Scientist: The target is an NADPH-dependent ferric siderophore reductase from Micrococcales, perhaps one domain of it, and the binder is an 88-residue minibinder.
Target sequence: MTDTQNQQAATGTSQLITSEATHSEDHNRGLQLGTAIIESFADITPELARVIVSIPDLAEEPNWVRPNVAIRLYLDERFESATRVYTVRSADVAAGTVEVDVVRHGATSPMMLWLDTLKVGDTVKFGGPRPHFDIPATEGRDAVIFADATSIPALYAILAQADAGLTGRGWIATNDEGAFAELPVLPGLTLTRIAPGTGFVDQLATLPNPSEVVVWGAGERDEMRAVRSFFRNDNGLAKDDVAVFGYWKRGTTNTQIDVQRVKAYEIALAEGRSVHDLDDLALAI
Starting binder sequence: GLTIYERRYAEVAAPYLGNPDIRRALFEFLADLRAAGIGDFTVDTVEELLDRLRPFATPEQHRRLTVGLMLAVNQHRDDWRPGSDDDD

Folding the sequences together gives this model.
Amino acid sequence: MTDTQNQQAATGTSQLITSEATHSEDHNRGLQLGTAIIESFADITPELARVIVSIPDLAEEPNWVRPNVAIRLYLDERFESATRVYTVRSADVAAGTVEVDVVRHGATSPMMLWLDTLKVGDTVKFGGPRPHFDIPATEGRDAVIFADATSIPALYAILAQADAGLTGRGWIATNDEGAFAELPVLPGLTLTRIAPGTGFVDQLATLPNPSEVVVWGAGERDEMRAVRSFFRNDNGLAKDDVAVFGYWKRGTTNTQIDVQRVKAYEIALAEGRSVHDLDDLALAI
Amino acid sequence: GLTIYERRYAEVAAPYLGNPDIRRALFEFLADLRAAGIGDFTVDTVEELLDRLRPFATPEQHRRLTVGLMLAVNQHRDDWRPGSDDDD
Repeated sequence: MTDTQNQQAATGTSQLITSEATHSEDHNRGLQLGTAIIESFADITPELARVIVSIPDLAEEPNWVRPNVAIRLYLDERFESATRVYTVRSADVAAGTVEVDVVRHGATSPMMLWLDTLKVGDTVKFGGPRPHFDIPATEGRDAVIFADATSIPALYAILAQADAGLTGRGWIATNDEGAFAELPVLPGLTLTRIAPGTGFVDQLATLPNPSEVVVWGAGERDEMRAVRSFFRNDNGLAKDDVAVFGYWKRGTTNTQIDVQRVKAYEIALAEGRSVHDLDDLALAI
Repeated sequence: GLTIYERRYAEVAAPYLGNPDIRRALFEFLADLRAAGIGDFTVDTVEELLDRLRPFATPEQHRRLTVGLMLAVNQHRDDWRPGSDDDD
């Protein structure tokens, strides 16, 4: 394999390359499979454990230090060979470690048993890094941010590396005051904690200049669809200015969603709609 | 061989790779992604592939490829979201 040739061919430049400049040399090799070592862990709250793991050759993969990346943990047969994806809350190149926050729920799950039996020096197989989206390029515009408990680690990672001049506002739907308080503070960015279930779109009725911002958000799928519709459909923002993602969906399984997806795709295509209309949050399913 | 992302494209296109024009267009697309340093599987990259396949695929084949690639993109997104254990 010839990674140097990949860089040279990129001089013909597409818009995709310019949005991912830090990927230019090794994009095709970004996903490592390996074995991590537990360096430390602690319960931050009764519902949250913070785990630090060493990653072999972390410095050789630049995607680990991108603002928002994921890691997959693969448990062994003692834990039903369960897998779980976590956000890299931070990566420390000098130490060769990444930090992940693991939400505790129900004592009967394989991941919770793993946490309960975890010891410093234990090993765990991993896959990563998998980059996720950052705040869109602002170009002097304010950012508007939405997060909930599932996406606070991603927002932490983003804000920890954000330009100190980032301006805007955001709403963080969580009862966890501690997790909210840990978010990086930027002088021009105002974050407001709201109760889960309040609804993000209700916060936007008084937003000044909603057609002149960039948007980042992650949380419940129906809420993120409503945010996307507000900015894309009602206020005309371009696709590249709105990065919102459904991290979970209330009351629906992945299999049920897939069946609904195929049906919706076939209907939309029969109506002459494009692949951008087939984007997960563009359809009313 | 193919990277993990490149394999996702090839798996969806597999029923049609007996057509040498479709096969050529797919592998030129994958080579272009490598040359650009793009190792991802997204709506934008899927749209680019579908545009390249349109001259060589029948309308029905192109529709099936579109459904298959878009399902795969959204499954890939689901598979990598934090807490992707909602069926556990």
Every structure and every outcome we discuss is a computer prediction, judged at the modelled interface, and not a laboratory measurement. The first variant carries one edit, W80A, on the binder. How does it fare, and what was the tryptophan doing?

Colleague: W80A is strongly disfavored by the calculation, so the starting binder remains the working design. Trp80 sits on helix 4, near the binder's C-terminal end. It packs against target residues Leu31, Ala70, Ile71, Arg72, Val85 and Arg130, and its backbone hydrogen-bonds to His132. Ala80 touches only Arg130 and His132. The pose also shifts, costing binder Asp40 its salt bridge with target Arg130. Probably alanine is simply too small to cover this largely greasy patch.

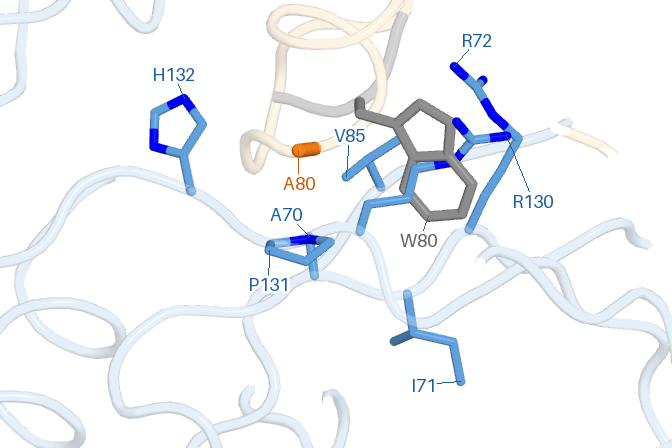
Close-up of W80A, with the old side chain in gray, the new one in orange and target residues including Ala70, Ile71, Arg72, Val85, Arg130 and His132 in blue. Only one of the repeated predictions is pictured each time, with dashes for its possible hydrogen bonds; the text counts only contacts that most of the models share.

Scientist: The next variant combines I4Y on helix 1, E6Y on the same helix and G83L in the C-terminal loop. What happens to it?

Colleague: It is a much poorer predicted binder, and the working design stands. Before the edits, Ile4 packs on target Leu31, Glu6 has no steady contact, and the backbone of Gly83 hydrogen-bonds to the backbone of target Val85. The variant has no reliable predicted placement on the target, so its new contacts can't be read. Three larger side chains arrive at once, and crowding is a possible cause, but nothing here says which edit matters most.

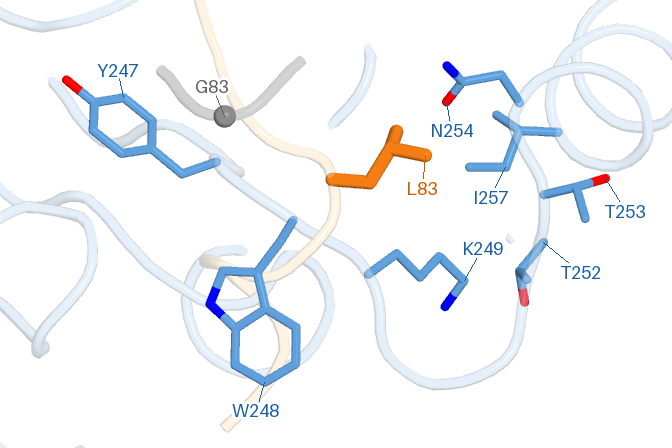
Close-up of G83L, with the variant laid onto the earlier design's pose, near target residues Tyr247, Trp248, Lys249 and Asn254.

Scientist: Now E47D on helix 3 comes together with L71D and Q75K, both on helix 4. Does that trio help?

Colleague: No, it is predicted to impair binding severely, and the working design is kept. Leu71 packs on target Asp258, Arg261 and Val262; Asp71 keeps only Val262 and puts a negative charge close to Asp258. That repulsion, plus the loss of a greasy side chain, likely hurts. Asp47 still hydrogen-bonds to target His276 but no longer packs on it. Lys75 still packs on Asp258, without the hydrogen bond Gln75 made. Elsewhere, binder Arg63 loses its salt bridge with target Glu266. The three edits can't be separated.

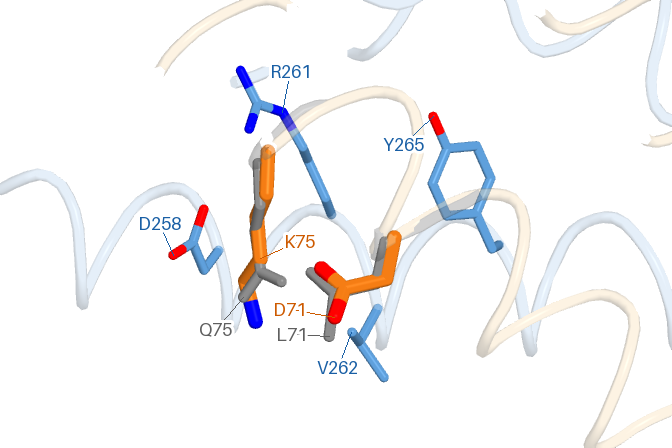
Close-up of L71D and Q75K beside target residues Asp258, Arg261, Val262 and Tyr265.

Scientist: Positions 47 and 71 come up again, as E47R and L71I, along with D85N in the C-terminal loop. Where does this one land?

Colleague: Far below the working design, which doesn't change: the combination is strongly disfavored by the calculation. Glu47 packs on target Val275 and His276 and hydrogen-bonds to His276. Arg47 instead hydrogen-bonds to the backbones of Val275 and Leu278, but its positive charge lies close to target Lys239, a plausible penalty. Ile71 stays in greasy contact, trading Asp258 for Tyr265, and residue 85 makes only marginal contact either way. The shifted pose also loses two binder salt bridges, Arg63 with Glu266 and Arg77 with Asp279. No single edit can be blamed.

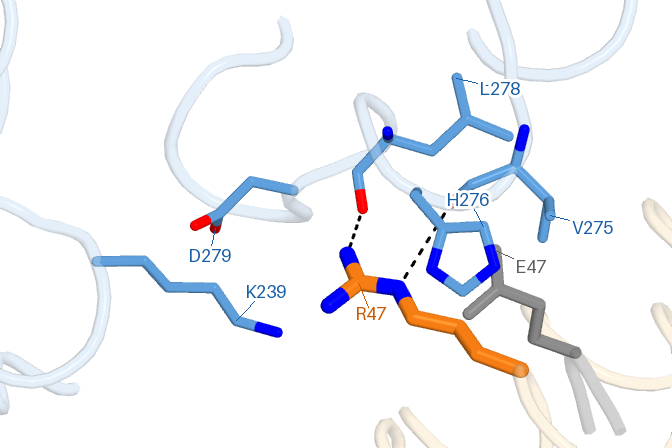
Close-up of E47R near target residues Lys239, Val275, His276, Leu278 and Asp279.

Scientist: Back to the tryptophan, this time as W80Y, with A35I on helix 2 and D85E in the loop. How does tyrosine compare?

Colleague: This variant is a plainly poorer predicted binder, and the working design stays in place. Tyr80 keeps Leu31, Arg72 and Arg130 on the target, but loses Ala70, Ile71, Val85 and the backbone hydrogen bond to His132. Tyrosine is aromatic, yet smaller and more polar than tryptophan, which may explain the thinner contact. Residue 35 has no steady target contact before or after, and residue 85 only grazes Arg84. The loss can't be pinned on W80Y alone, though it shows the clearest change.

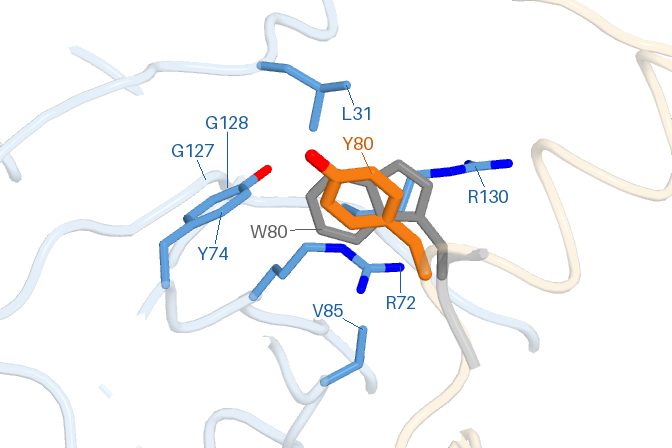
Close-up of W80Y near target residues Leu31, Arg72, Tyr74, Val85 and Arg130.

Scientist: And W80H, by itself?

Colleague: Histidine is predicted to impair binding badly, so Trp80 remains in the working design. The prediction doesn't settle on a trustworthy pose, and there are no new contacts to interpret. What is at stake is tryptophan's broad packing from target Leu31 to Arg130. Histidine has a ring, but a small and polar one, which is likely a poor substitute on that surface.

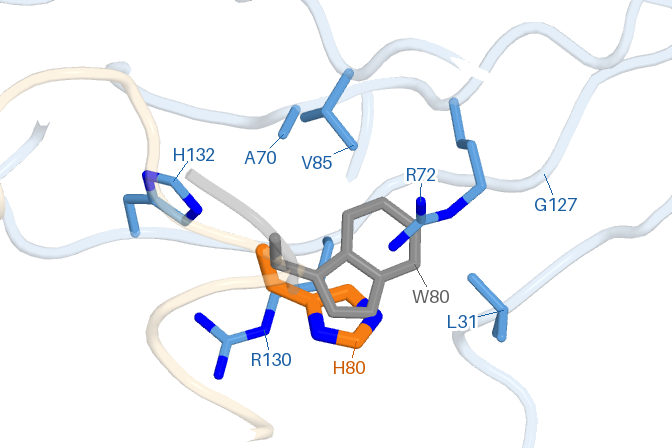
Close-up of W80H, with the variant laid onto the earlier design's pose, near target residues Leu31, Ala70, Arg72, Val85, Arg130 and His132.

Scientist: Another trio: A36S on helix 2, with M70E and R77Y on helix 4. What does it do?

Colleague: It is a far poorer predicted binder, and the working design is untouched. In that design, Ala36 packs on target Ile17, Met70 on Tyr265, Val275 and Leu278, and Arg77 forms a salt bridge with Asp279. The variant gives no dependable pose, so the replacement contacts are unknown. A charged glutamate is an unlikely fit for the greasy site Met70 fills, and tyrosine can't restore arginine's charge pairing. Their separate shares remain unresolved.

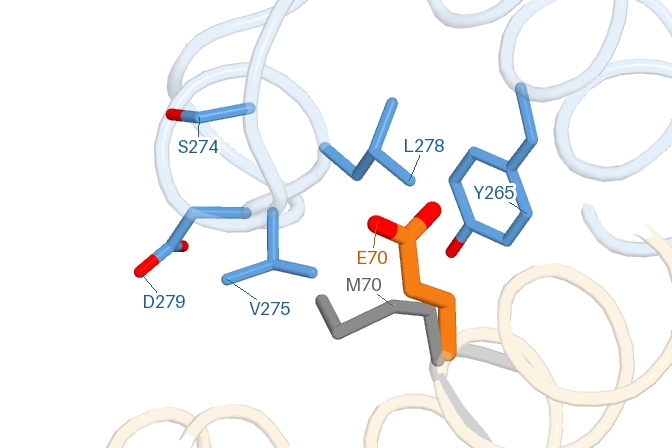
Close-up of M70E, with the variant laid onto the earlier design's pose, near target residues Tyr265, Ser274, Val275, Leu278 and Asp279.

Scientist: Next come R34L and A35M on helix 2, with R63E on helix 4. What is the verdict?

Colleague: Strongly disfavored by the calculation; nothing is carried forward. Arg34 makes only slight contact with target Asn28, and Ala35 has no steady one. Arg63 is the engaged residue, in a salt bridge with target Glu266. Glu63 would set negative against negative there, a reasonable suspect. Still, the model finds no convincing pose, and the three edits were never split.

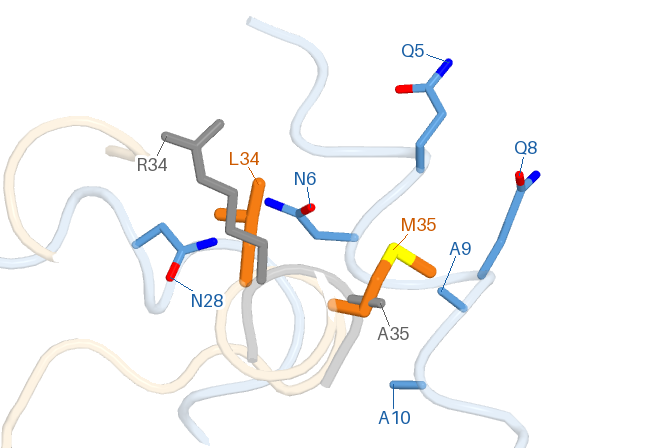
Close-up of R34L and A35M, with the variant laid onto the earlier design's pose, near target residues Gln5, Asn6, Gln8, Ala9, Ala10 and Asn28.

Scientist: Here R34N is joined by D78Y and W80F, the last two on helix 4. Does phenylalanine stand in for tryptophan?

Colleague: Within this trio, the outcome is neutral: the variant is neither a better nor a poorer predicted binder, and the working design is retained. Phe80 keeps most of the old packing, on Leu31, Ala70, Ile71, Arg72 and Arg130, plus the backbone hydrogen bond to His132. Asp78 had a salt bridge with target Arg261 but sat close to the like charges of Asp258 and Asp280. Tyr78 packs on Phe245, Gly246 and Asp280, and hydrogen-bonds to Asp280 and the backbone of Gly246. Asn34 has no steady contact. Binder Asp40 loses its salt bridge with Arg130, so gains and losses may roughly cancel.

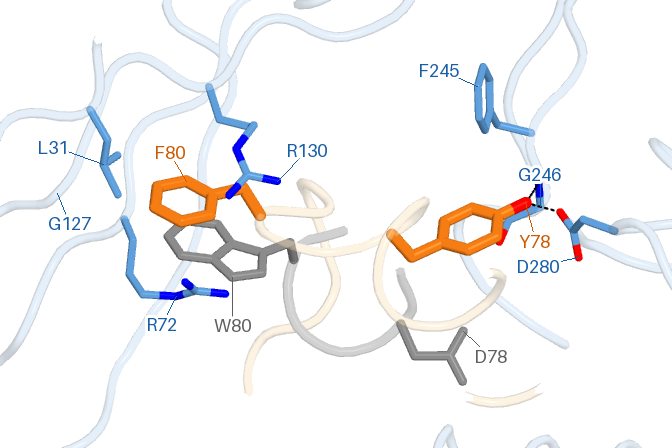
Close-up of D78Y and W80F near target residues Leu31, Arg72, Gly127, Arg130, Phe245, Gly246 and Asp280.

Scientist: What about W80V, greasy but not aromatic, and alone?

Colleague: It is predicted to impair binding greatly, so the working design keeps its tryptophan. Val80 packs only on target Ala70 and His132, and loses the backbone hydrogen bond to His132. In the shifted pose, binder Asp79 pairs with target Arg130, while Asp40 loses that same partner. Valine is hydrophobic, but likely too small to fill this site.

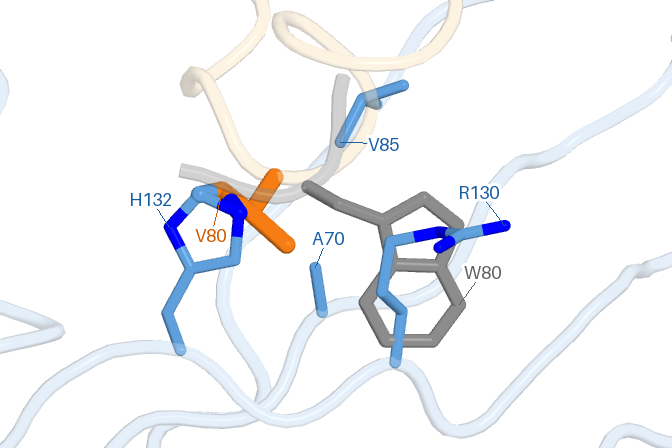
Close-up of W80V, with the old binder laid onto the new pose, near target residues Ala70, Val85, Arg130 and His132.

Scientist: The next set is I38V in the loop after helix 2, L71M on helix 4 and S84R in the C-terminal loop. How does it rank?

Colleague: As a plainly poorer predicted binder, leaving the working design as it is. Met71 keeps all of leucine's target partners, Asp258, Arg261 and Val262, and adds Tyr265. Arg84 packs on target His105, where Ser84 barely met Arg84 of the target. Val38 loses Ile38's packing on Leu16. That is a small loss beside the gains, so the contacts don't really explain the result, and the edits can't be told apart.

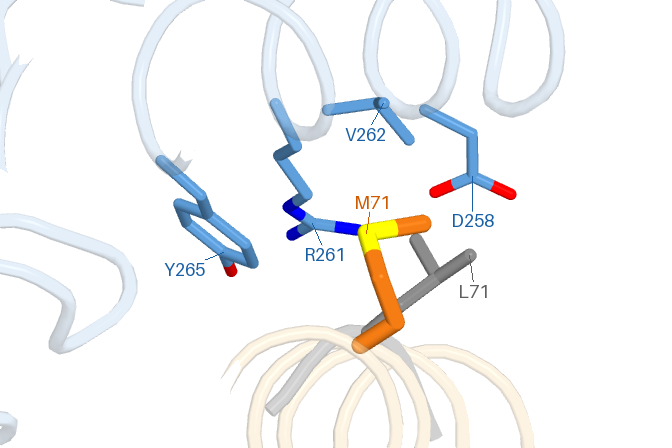
Close-up of L71M near target residues Asp258, Arg261, Val262 and Tyr265.

Scientist: Then L71Y, with nothing else changed?

Colleague: That single edit is strongly disfavored by the calculation, and Leu71 stays. Leucine packs among target Asp258, Arg261 and Val262. With tyrosine, no credible pose emerges, so the new contacts are unknown. A bulky ring may be too large for a spot that leucine fills.

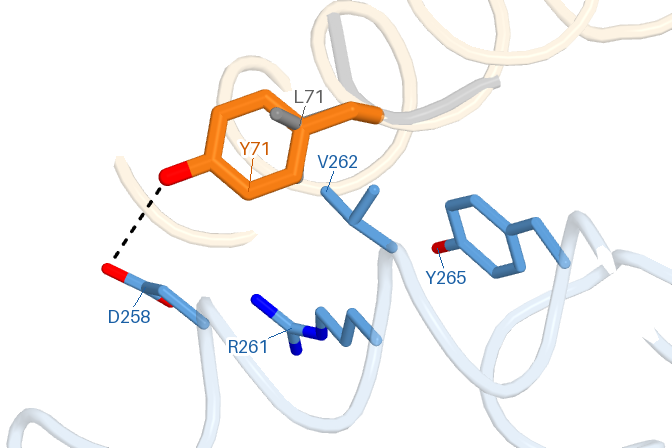
Close-up of L71Y near target residues Asp258, Arg261, Val262 and Tyr265.

Scientist: D79V is also a lone edit, one residue before the tryptophan. What does it change?

Colleague: It makes a plainly poorer predicted binder, and the working design is unchanged. Asp79 meets target Arg72 twice, through a salt bridge and a backbone hydrogen bond. Val79 keeps the backbone bond but has no charge to offer the arginine, which likely accounts for part of the loss. The pose shifts too, and binder Ile4 no longer packs on Leu31.

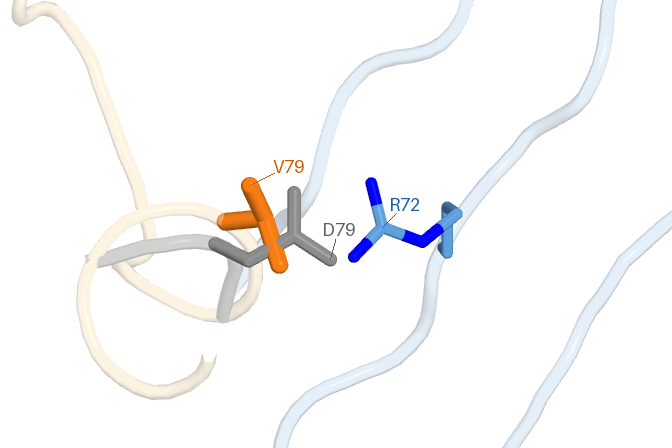
Close-up of D79V beside target residue Arg72.

Scientist: And N74Q, alone on helix 4?

Colleague: This one is favored by the calculation, clearly so, and it becomes the new working design. Asn74 packs on target Arg261 and Asp280 and hydrogen-bonds to Tyr265. Gln74 packs on Arg261 and Ala282 and hydrogen-bonds to Asp279. The backbone of binder Met70 also gains a hydrogen bond to Tyr265. Some contacts go, including Ala36 on Ile17 and Leu71 on Arg261. Perhaps glutamine's extra length, with the same polar group, lets it reach better partners.

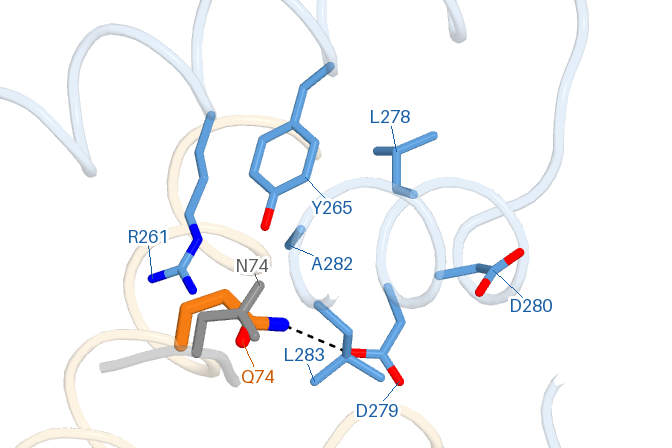
Close-up of N74Q near target residues Arg261, Tyr265, Asp279, Asp280 and Ala282.

Scientist: With Gln74 in place, the next variant adds L2F near the N-terminus, A35S on helix 2 and D78R on helix 4. What do the predictions say?

Colleague: The trio is predicted to improve binding, again by a clear margin, and it replaces the working design. Asp78 had a salt bridge with target Arg261. Arg78 reverses the charge: it forms a salt bridge with Asp258 and packs on Asn254, though it now lies close to the like charge of Arg261. Binder Asp79 loses its salt bridge with Arg72. Residues 2 and 35 have no steady target contact before or after. The new pairing with Asp258 is a likely contributor, but D78R was not tried alone.

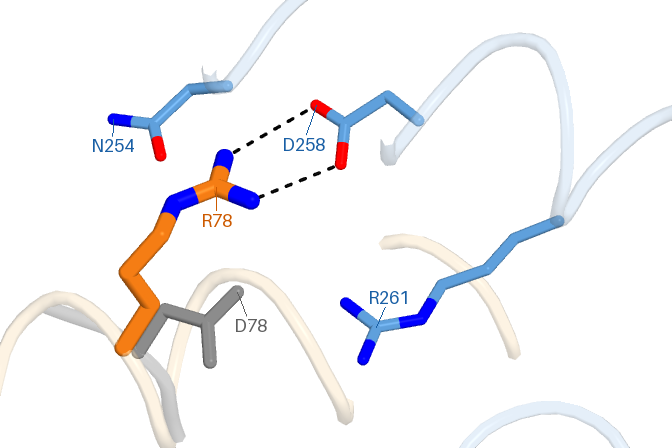
Close-up of D78R near target residues Asn254, Asp258 and Arg261.

Scientist: Which design is the overall best, then?

Colleague: The one that now carries N74Q, L2F, A35S and D78R. It is a far better predicted binder than the starting design, with a confidently modelled interface.
Final binder sequence: GFTIYERRYAEVAAPYLGNPDIRRALFEFLADLRSAGIGDFTVDTVEELLDRLRPFATPEQHRRLTVGLMLAVQQHRRDWRPGSDDDD

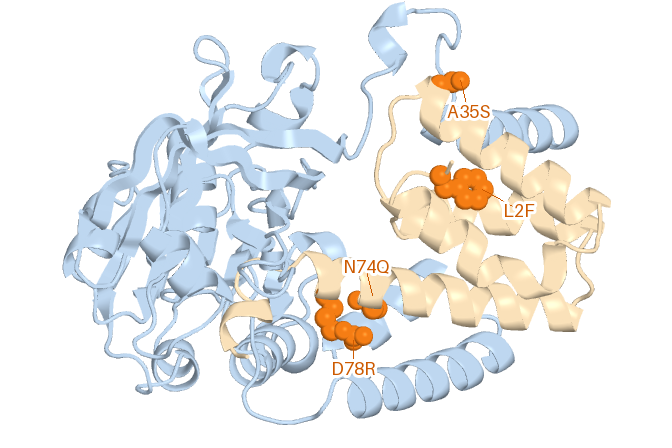
The whole final complex, with the target in pale blue, the binder in pale orange and the side chains that differ from the start as orange spheres.

Scientist: What does this target want from a binder?

Colleague: The predictions favor a helix 4 that carries most of the interface. Position 80 needs a large, greasy aromatic for the patch around target Leu31, Ala70, Ile71 and Arg72. Alanine, valine and histidine each fail there alone; tyrosine falls short in company, while phenylalanine holds level in company.

Position 71 favors leucine, beside Val262. Tyrosine alone is strongly disfavored, and aspartate, isoleucine and methionine all appear in losing combinations. Met70 fills a greasy site by Tyr265, Val275 and Leu278, so a charge there looks unwise, though that was tested only in a group.

Around the target's acidic residues, polar or positive side chains look suitable. Gln74 has the firmest support, as a lone edit. Arg78, Arg77 and Arg63 pair with Asp258, Asp279 and Glu266, but their value is inferred from contacts and grouped edits. On helix 3, Glu47 hydrogen-bonds to His276, and both replacements sit in losing groups.

At position 79, aspartate is favored over valine. Yet the final design keeps only its backbone hydrogen bond to Arg72, so the salt bridge does not seem indispensable.

What to avoid, then, is shrinking the aromatic at 80, forcing a ring into 71, or placing like charges together without a compensating partner. Whether any of these designs truly binds remains unknown.